User: I want to learn what makes a nanobody (VHH) better against one target, the putative pre-16S rRNA nuclease from Gammaproteobacteria. Here are the starting sequences, each numbered sequentially along its chain.
Target: MGNIMTTILAIDYGQKKIGLAVGQMITQTAQPLDVIFIKGDFWLKINKIFKEWQPAAVVIGEPKLADDTPHPLEKLIESFIFELKKRYNVKIYRENEAFTSFEASQYHTGANYNKPVDAHAAAIILESWMRANHA
Nanobody: QVQLVESGGGLVQAGGSLRLSCAASGILSGISLTGWYRQAPGKERELVAGISTRYGDTYYADSVKGRFTISRDNAKNTVYLQMNSLKPEDTAVYYCAAWTRYDTDSDYWGQGTQVTVSS

The predicted pose of the binder on its target:
Amino acid sequence: MGNIMTTILAIDYGQKKIGLAVGQMITQTAQPLDVIFIKGDFWLKINKIFKEWQPAAVVIGEPKLADDTPHPLEKLIESFIFELKKRYNVKIYRENEAFTSFEASQYHTGANYNKPVDAHAAAIILESWMRANHA
Amino acid sequence: QVQLVESGGGLVQAGGSLRLSCAASGILSGISLTGWYRQAPGKERELVAGISTRYGDTYYADSVKGRFTISRDNAKNTVYLQMNSLKPEDTAVYYCAAWTRYDTDSDYWGQGTQVTVSS
């Protein structure tokens, strides 16, 4: 039960693509894995990653604005979470990302969201989550 | 912190209908999704339907789409699963679950309600 090797998948969710990273709880290390575009064979590629890595849980980075301010990606992330739970029956954690005032200003309703999404960002998200959840 | 109580399960013949209810109480402000899972004997638990707390969007597994409808009564903090055209394959323990939006990454679960569909 005290799992020695627990693989966690992290996702930096963007409007058109996701960045992916994998990590191990015992070493608290994460590595960038891939960037997958949300189109065409997106779910086929996700399924291959799940088959290869068999993650015990998924950590999704979620931009946080002011408490009551909806983020344009929140609805898409909810839909994505439902699909992950449906397909893989996997535990999902959301890693809260703090944003500066400048970064927050890029998240206006109706504006194009252009935050870079890459696998390195997913690895940073995962390392942050593991530190908070590995006393 | 969040308590979920299911009701409405029972025995029904194939082709029949049942309506499941999930009453939620406690601190509800952090819930992003509420939904239904089911687990048949010897099988893994599977997600059946979900509804967004903030947006009201509904989601369904392919096996129940067109037959099941999830809905919410905000005044009663209750989520319903209307199950029509029931099949023996729908026989399972049905669990209400809620998923929080934030830092407290806990799925809250009810105790389950049995649905049995006889042929």
Where does the nanobody sit?

Advisor: It covers a target helix running from Glu74 to Lys86, the neighbouring strand from Ile92 to Glu95, and part of a second helix around Trp129 and Asn133. That surface mixes charges of both signs with greasy spots such as Ile81 and Phe82. In the nanobody, CDR2 lies along the first helix: Tyr55 rests on Glu74, Lys75 and Glu78, and Asp57 forms a salt bridge with Lys75. CDR3 sends Trp99 against Ile81, Lys85, Ile92 and Arg94. CDR1 adds Ser32, hydrogen-bonded to Arg94. The structures are computed too, and every effect I report rests on how a structure prediction model scores the interface, not on a measurement.

User: Step 1 pairs S32T in CDR1 with Y55K in CDR2. I'm tempted to drop them from the panel. Would that mean missing a better binder?

Advisor: No, drop them; predicted binding declines sharply, and the starting design remains the current lead. Ser32 had its bond to target Arg94, and Tyr55 lay over Glu74, Lys75 and Glu78 while hydrogen-bonding Glu74. The model can't place the variant reliably, so its new contacts are unknown. One likely factor is that Lys55 gives up the aromatic ring.

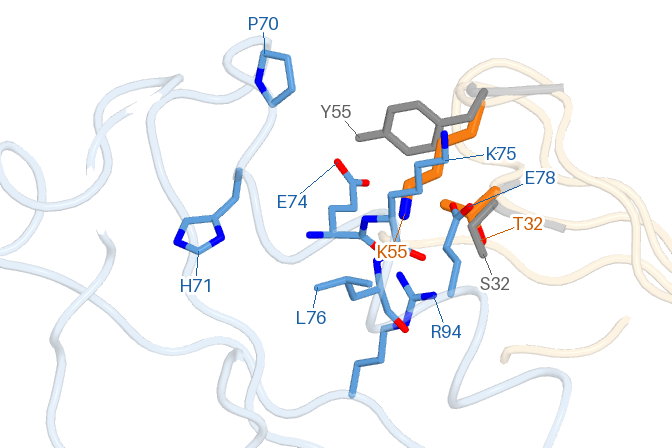
Close-up of S32T and Y55K laid onto the earlier pose, near target residues Glu74, Lys75, Glu78 and Arg94; old side chains are gray, new ones orange and target residues blue. Throughout, dashed lines are the polar contacts of just the one model drawn; the discussion ignores those that don't recur across predictions.

User: Step 2 is Y55N with Y102H, the latter in CDR3. Does this reduce the binder's affinity for the target?

Advisor: Yes, predicted affinity seems to drop a long way, so the lead is unchanged. Tyr55 has the broad helix contact just described, whereas Tyr102 only grazes the target's Lys64 and Asn96. Again no dependable placement emerges. Asn55 is polar but has no ring to cover the helix, which may be the larger loss, though the pair was tested only together.

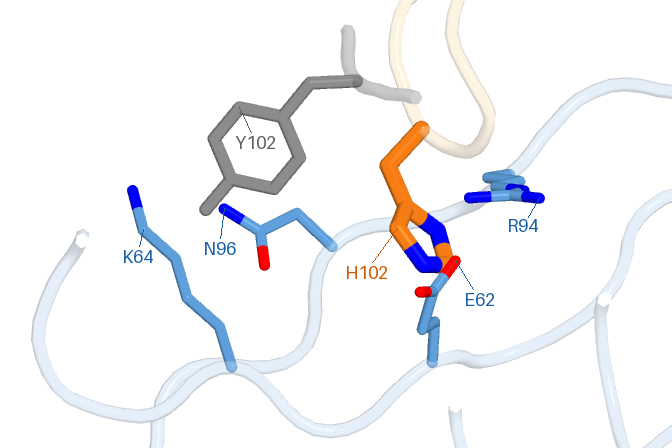
Close-up of Y102H laid onto the earlier pose, near target residues Glu62, Lys64, Arg94 and Asn96.

User: Step 3 combines L33Y in CDR1 and D103S in CDR3. Is binding to the target diminished in this variant?

Advisor: Yes, heavily diminished in the prediction, and the current lead stays. Leu33 lightly touches Glu78 and Ile81 on the target; Asp103 has no steady contact to lose. The variant's pose is too uncertain to read. A plausible reason is that Tyr33 is too large and too polar for the spot Leu33 fills.

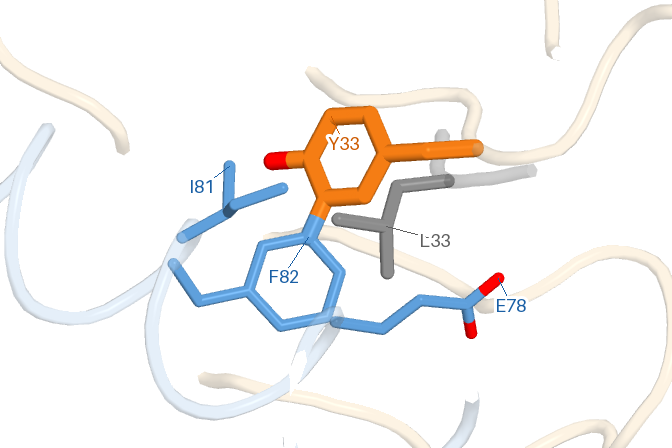
Close-up of L33Y, near target residues Glu78, Ile81 and Phe82.

User: Step 4 puts two acids into CDR3, W99E and Y102E. Keep or toss, binding-wise?

Advisor: Either; predicted binding is about the same, so the starting design stays as the lead. Trp99 loses its packing on Ile81, Lys85, Ile92 and Arg94, along with its hydrogen bond to the backbone of Ile92. In return, Glu99 forms a salt bridge with Lys85. Asp107 gives up its own salt bridge with Lys85, and Leu47 no longer packs on Lys86. Glu102 merely brushes Arg94. The new charge pair may roughly offset the lost aromatic contact.

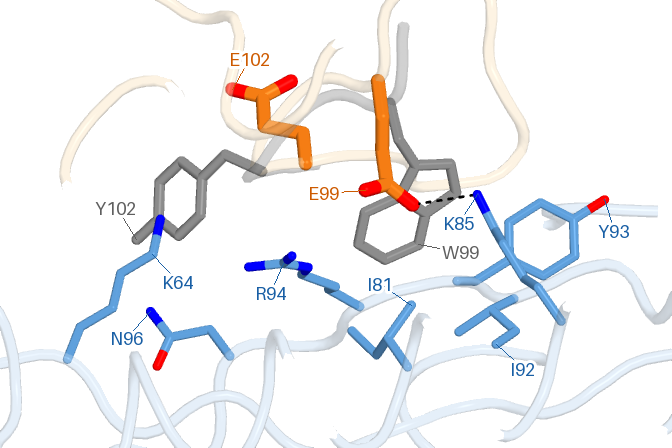
Close-up of W99E and Y102E, near target residues Lys64, Ile81, Lys85, Ile92 and Arg94.

User: Step 5 is S32D with G50T, at the start of CDR2. Characterise the effect on binding to the target.

Advisor: Unfavourable: predicted binding suffers badly, and the lead holds. Ser32 bonds to Arg94, and Gly50 sits lightly against Phe82. Asp32 could in principle attract Arg94, but the model gives no trustworthy pose to show it. Thr50 adds bulk where glycine had no side chain, which may be part of the trouble.

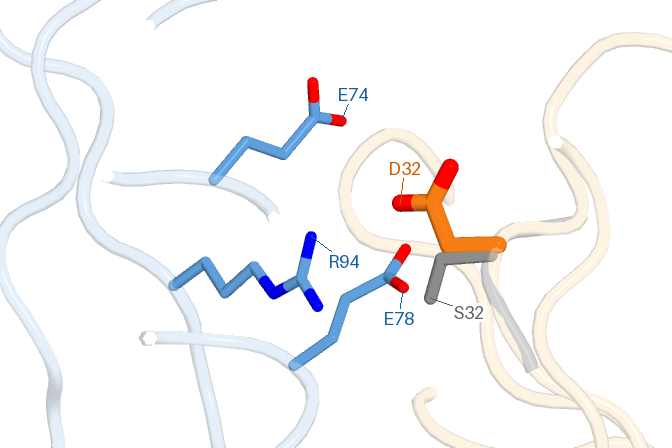
Close-up of S32D laid onto the earlier pose, near target residues Glu74, Glu78 and Arg94.

User: Step 6 is L33E plus Y102H. I'm tempted to drop them from the panel. Would that mean missing a better binder?

Advisor: No, drop them; the model expects much weaker binding, and the current lead is retained. Leu33 sits by Glu78 and Ile81, while Tyr102 has only its slight contact with Lys64 and Asn96. The variant's placement is unresolved. Glu33 probably hurts, since it brings a negative charge beside a greasy residue and another acid.

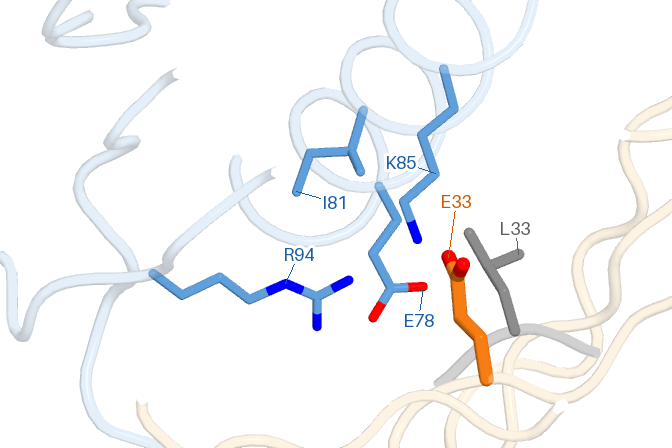
Close-up of L33E, near target residues Glu78, Ile81, Lys85 and Arg94.

User: Step 7 is L33A and D57N. Does this reduce the binder's affinity for the target?

Advisor: Yes, predicted affinity seems to fall steeply, leaving the lead as it was. Asp57 had a salt bridge with Lys75, which neutral Asn57 cannot make. Ala33 is nonpolar like leucine but much smaller, so lost bulk there is one possible cause. With no reliable pose, the two mutations can't be separated.

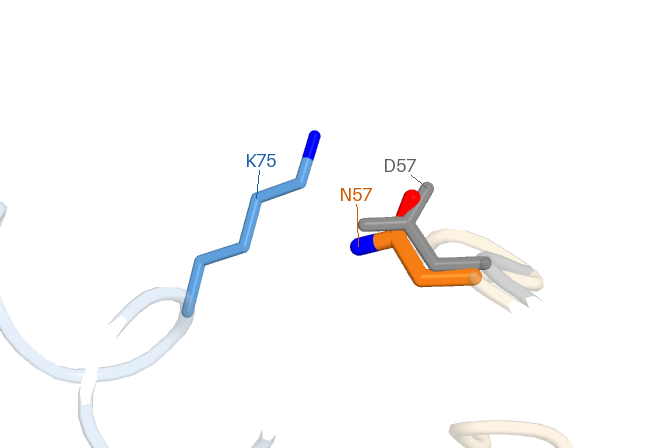
Close-up of D57N laid onto the earlier pose, near target residue Lys75.

User: Step 8 returns to CDR3 with W99Y and Y102A. Is binding to the target diminished in this variant?

Advisor: No; it is enhanced in the prediction, and this variant becomes the current lead. Tyr99 still packs on Ile81, Lys85 and Ile92 and keeps the hydrogen bond to Ile92's backbone, letting go only of Arg94. Ala102 lightly touches Tyr93. Elsewhere, Ser32 loses its bond to Arg94 and Asp107 its salt bridge with Lys91. The contact list, shorter overall, doesn't explain the gain; a smaller aromatic at 99 may simply fit better.

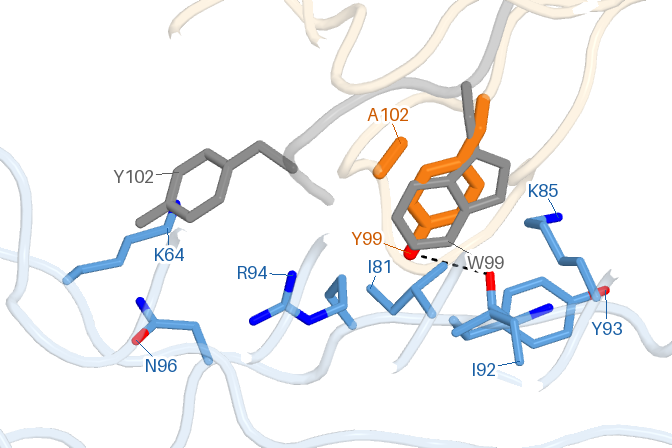
Close-up of W99Y and Y102A, near target residues Ile81, Lys85, Ile92, Tyr93 and Arg94.

User: Step 9 builds on that with D57S and D103E. Keep or toss, binding-wise?

Advisor: Keep; predicted binding improves, and this is the new lead. Ser57 swaps the salt bridge with Lys75 for a faint touch. Glu103 packs on Trp129, and its backbone hydrogen-bonds there too, although its charge sits close to the target's Glu95. Arg54 now packs on Pro70, Tyr59 hydrogen-bonds Glu78, and the backbones of Ala102 and Arg94 pair. The new contact with the second helix may outweigh the lost salt bridge.

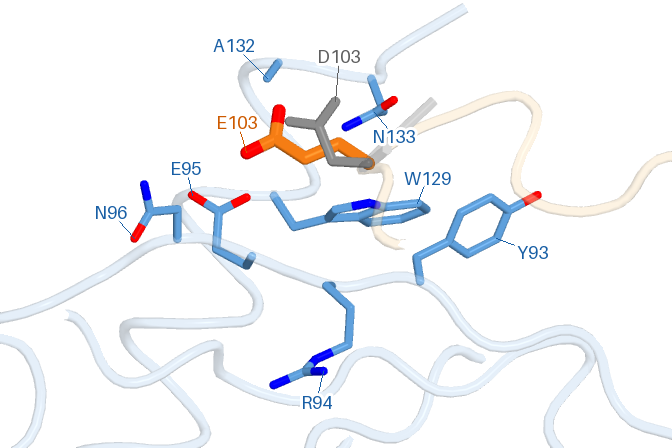
Close-up of D103E, near target residues Tyr93, Glu95, Trp129 and Asn133.

User: Step 10 is S52Y and Y59N, both in CDR2. Characterise the effect on binding to the target.

Advisor: Unfavourable: predicted binding drops severely, so the step 9 design stays in the lead. Ser52 hydrogen-bonds Glu78. Tyr59 does too, while also packing on Ser79 and Phe82. The new contacts can't be read with confidence. Asn59 lacks the ring that lies on Phe82, and Tyr52 is far bulkier than serine; either could contribute.

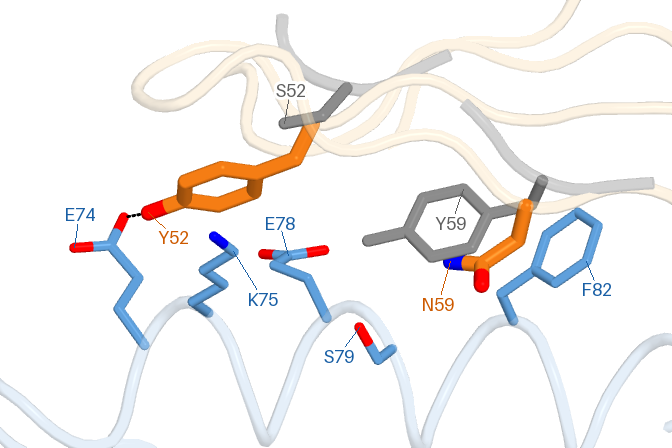
Close-up of S52Y and Y59N, near target residues Glu74, Lys75, Glu78, Ser79 and Phe82.

User: Step 11 is S32Y with Y55T. I'm tempted to drop them from the panel. Would that mean missing a better binder?

Advisor: No, drop them; predicted binding worsens greatly, and the lead stands. Ser32, by now hydrogen-bonded to Glu78, becomes a tyrosine packed on Ile81. Thr55 still lies on Glu74, Lys75 and Glu78 and gains a hydrogen bond to Glu78. Leu33, Ser57 and Tyr59 also pick up packing, but Leu47 leaves Lys85 and Lys86, and Tyr99 leaves Ile81. Perhaps bulky Tyr32 competes with Tyr99 for Ile81.

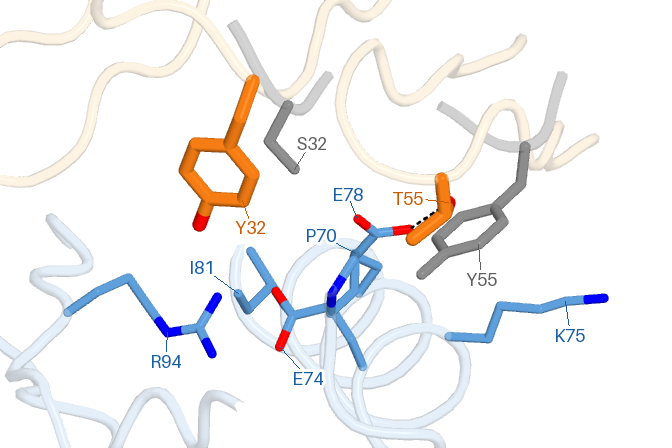
Close-up of S32Y and Y55T, near target residues Glu74, Lys75, Glu78 and Ile81.

User: Step 12 is S32N with Y99V. Does this reduce the binder's affinity for the target?

Advisor: Yes, predicted affinity seems to decrease by a large margin; the lead doesn't move. Ser32 holds Glu78, and Tyr99 packs on Ile81, Lys85 and Ile92 while bonding to Ile92's backbone. No clear placement replaces them. Val99 has neither an aromatic ring nor a polar group, a likely handicap here.

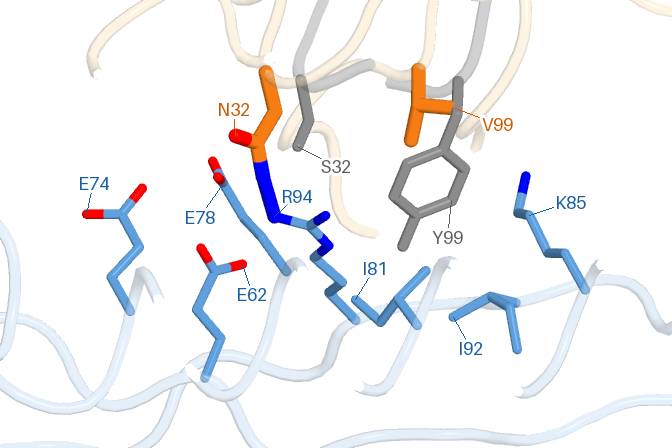
Close-up of S32N and Y99V, near target residues Glu78, Ile81, Lys85 and Ile92.

User: Step 13 is S32P with Y99F. Is binding to the target diminished in this variant?

Advisor: Yes, strongly diminished by prediction, and the step 9 design still leads. The same two contact sets are at stake as in step 12. Phe99 keeps a ring but lacks the hydroxyl, and Pro32 has no side-chain group for hydrogen bonding. Losing polar contacts at both sites is a reasonable suspicion, but the pose is too uncertain to confirm it.

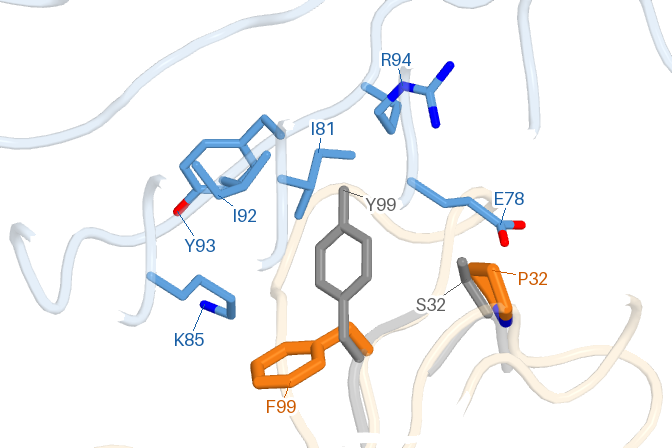
Close-up of S32P and Y99F, near target residues Glu78, Ile81, Lys85 and Ile92.

User: Step 14 is S57D, restoring the original aspartate, with E103N. Keep or toss, binding-wise?

Advisor: Keep; predicted binding improves, giving a new current lead. Asp57 regains its salt bridge with Lys75. Asn103 hydrogen-bonds Glu95, and its backbone bonds to both Trp129 and Asn133. Glu103's packing on Trp129 goes, as does Tyr59's hydrogen bond to Glu78. A neutral side chain beside Glu95 probably helps by ending the clash of like charges, but the restored salt bridge may matter too.

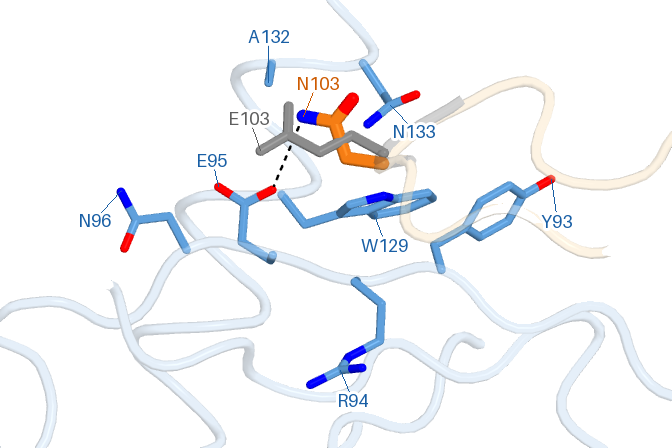
Close-up of E103N, near target residues Glu95, Trp129 and Asn133.

User: Step 15 is S52V and Y55R. Characterise the effect on binding to the target.

Advisor: Unfavourable: predicted binding is far poorer, and the step 14 design keeps the lead. Ser52 hydrogen-bonds Glu78, which Val52's side chain cannot do. Tyr55 packs on Glu74, Lys75 and Glu78; Arg55 could attract the acids but would lack the ring. The model settles on no firm pose, so these remain suggestions.

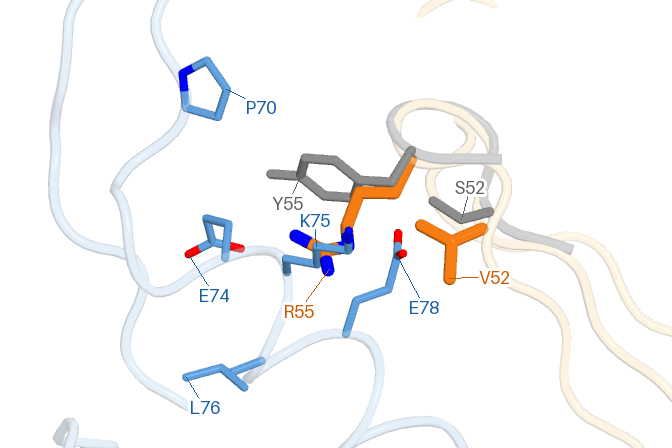
Close-up of S52V and Y55R laid onto the earlier pose, near target residues Glu74, Lys75 and Glu78.

User: Step 16 is G50L with D57E. I'm tempted to drop them from the panel. Would that mean missing a better binder?

Advisor: No, drop them; predicted binding falls far below the lead, which stays put. Locally the contacts look good: Leu50 packs on Phe82, and Glu57 keeps the salt bridge with Lys75 while packing on it. But Ser32 loses Glu78, and Tyr99 loses its bond to Ile92's backbone. Extra bulk at position 50 may disturb its surroundings.

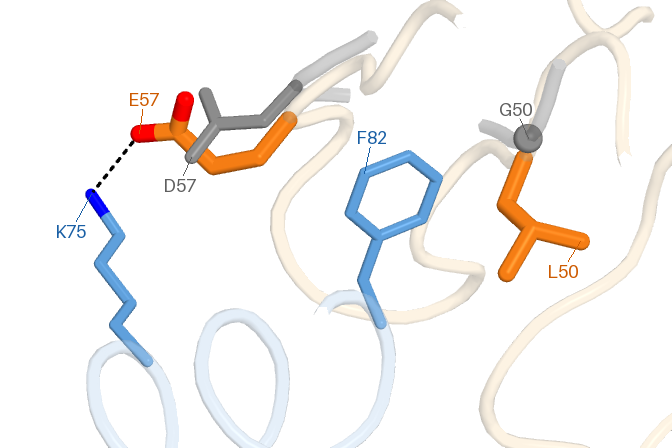
Close-up of G50L and D57E, near target residues Lys75 and Phe82.

User: Step 17 is Y55F with A102S. Does this reduce the binder's affinity for the target?

Advisor: No, predicted affinity seems steady, so the step 14 design remains the lead. Phe55 still packs on Glu74, Lys75 and Glu78, and adds Pro70. Ser102 keeps the backbone pairing with Arg94. This suggests that the ring at 55 matters more than its hydroxyl.

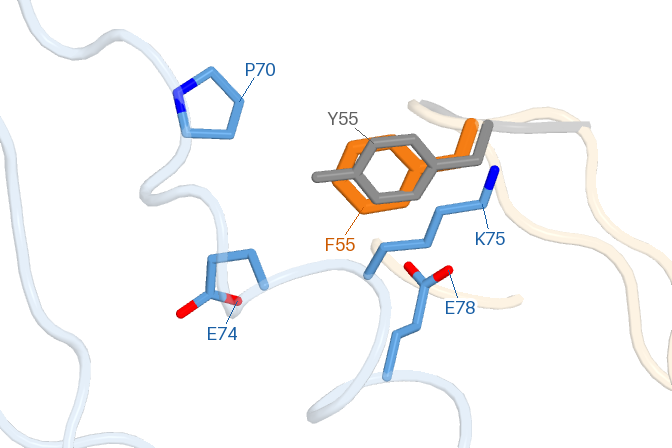
Close-up of Y55F, near target residues Pro70, Glu74, Lys75 and Glu78.

User: So which design finishes on top?

Advisor: The one from step 14, predicted to be far better than the start. It differs from it by W99Y, Y102A and D103N.
Final nanobody: QVQLVESGGGLVQAGGSLRLSCAASGILSGISLTGWYRQAPGKERELVAGISTRYGDTYYADSVKGRFTISRDNAKNTVYLQMNSLKPEDTAVYYCAAYTRANTDSDYWGQGTQVTVSS

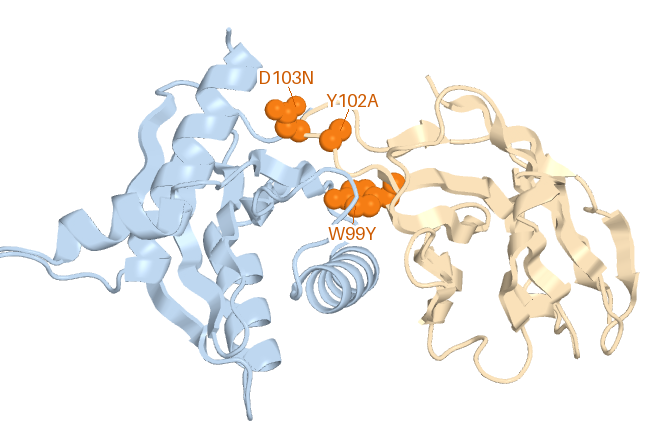
The whole final complex, with the target pale blue, the nanobody pale orange and the side chains that differ from the start shown as orange spheres.

User: What does this target want from a binder?

Advisor: Along the first helix, the predictions favor an aromatic at 55: phenylalanine holds level, while every variant with Lys, Asn, Thr or Arg falls far behind. Tyr59 covers Ser79 and Phe82, and its one replacement, Asn, fares badly. Small Ser32 and Ser52 both reach Glu78, and no tested substitute at either is in a successful pair. The same goes for Leu33 and Gly50, so keep medium nonpolar bulk at 33 and none at 50.

Asp57 suits Lys75, but it isn't indispensable, since serine appears in an improved pair. At 99, tyrosine combines a ring over Ile81 and Ile92 with a hydrogen bond to Ile92's backbone; glutamate holds level through Lys85, while valine and phenylalanine sit in failing pairs. Position 102 tolerates small residues, as its backbone does the work. At 103, a neutral, polar Asn suits Glu95 and the second helix.

Avoid acids facing Glu78 or Glu95, bulk at 32 or 50, and ringless side chains at 55. Most of these mutations were tested in pairs, so the lessons for single positions are leanings, and whether any of these designs really binds is unknown.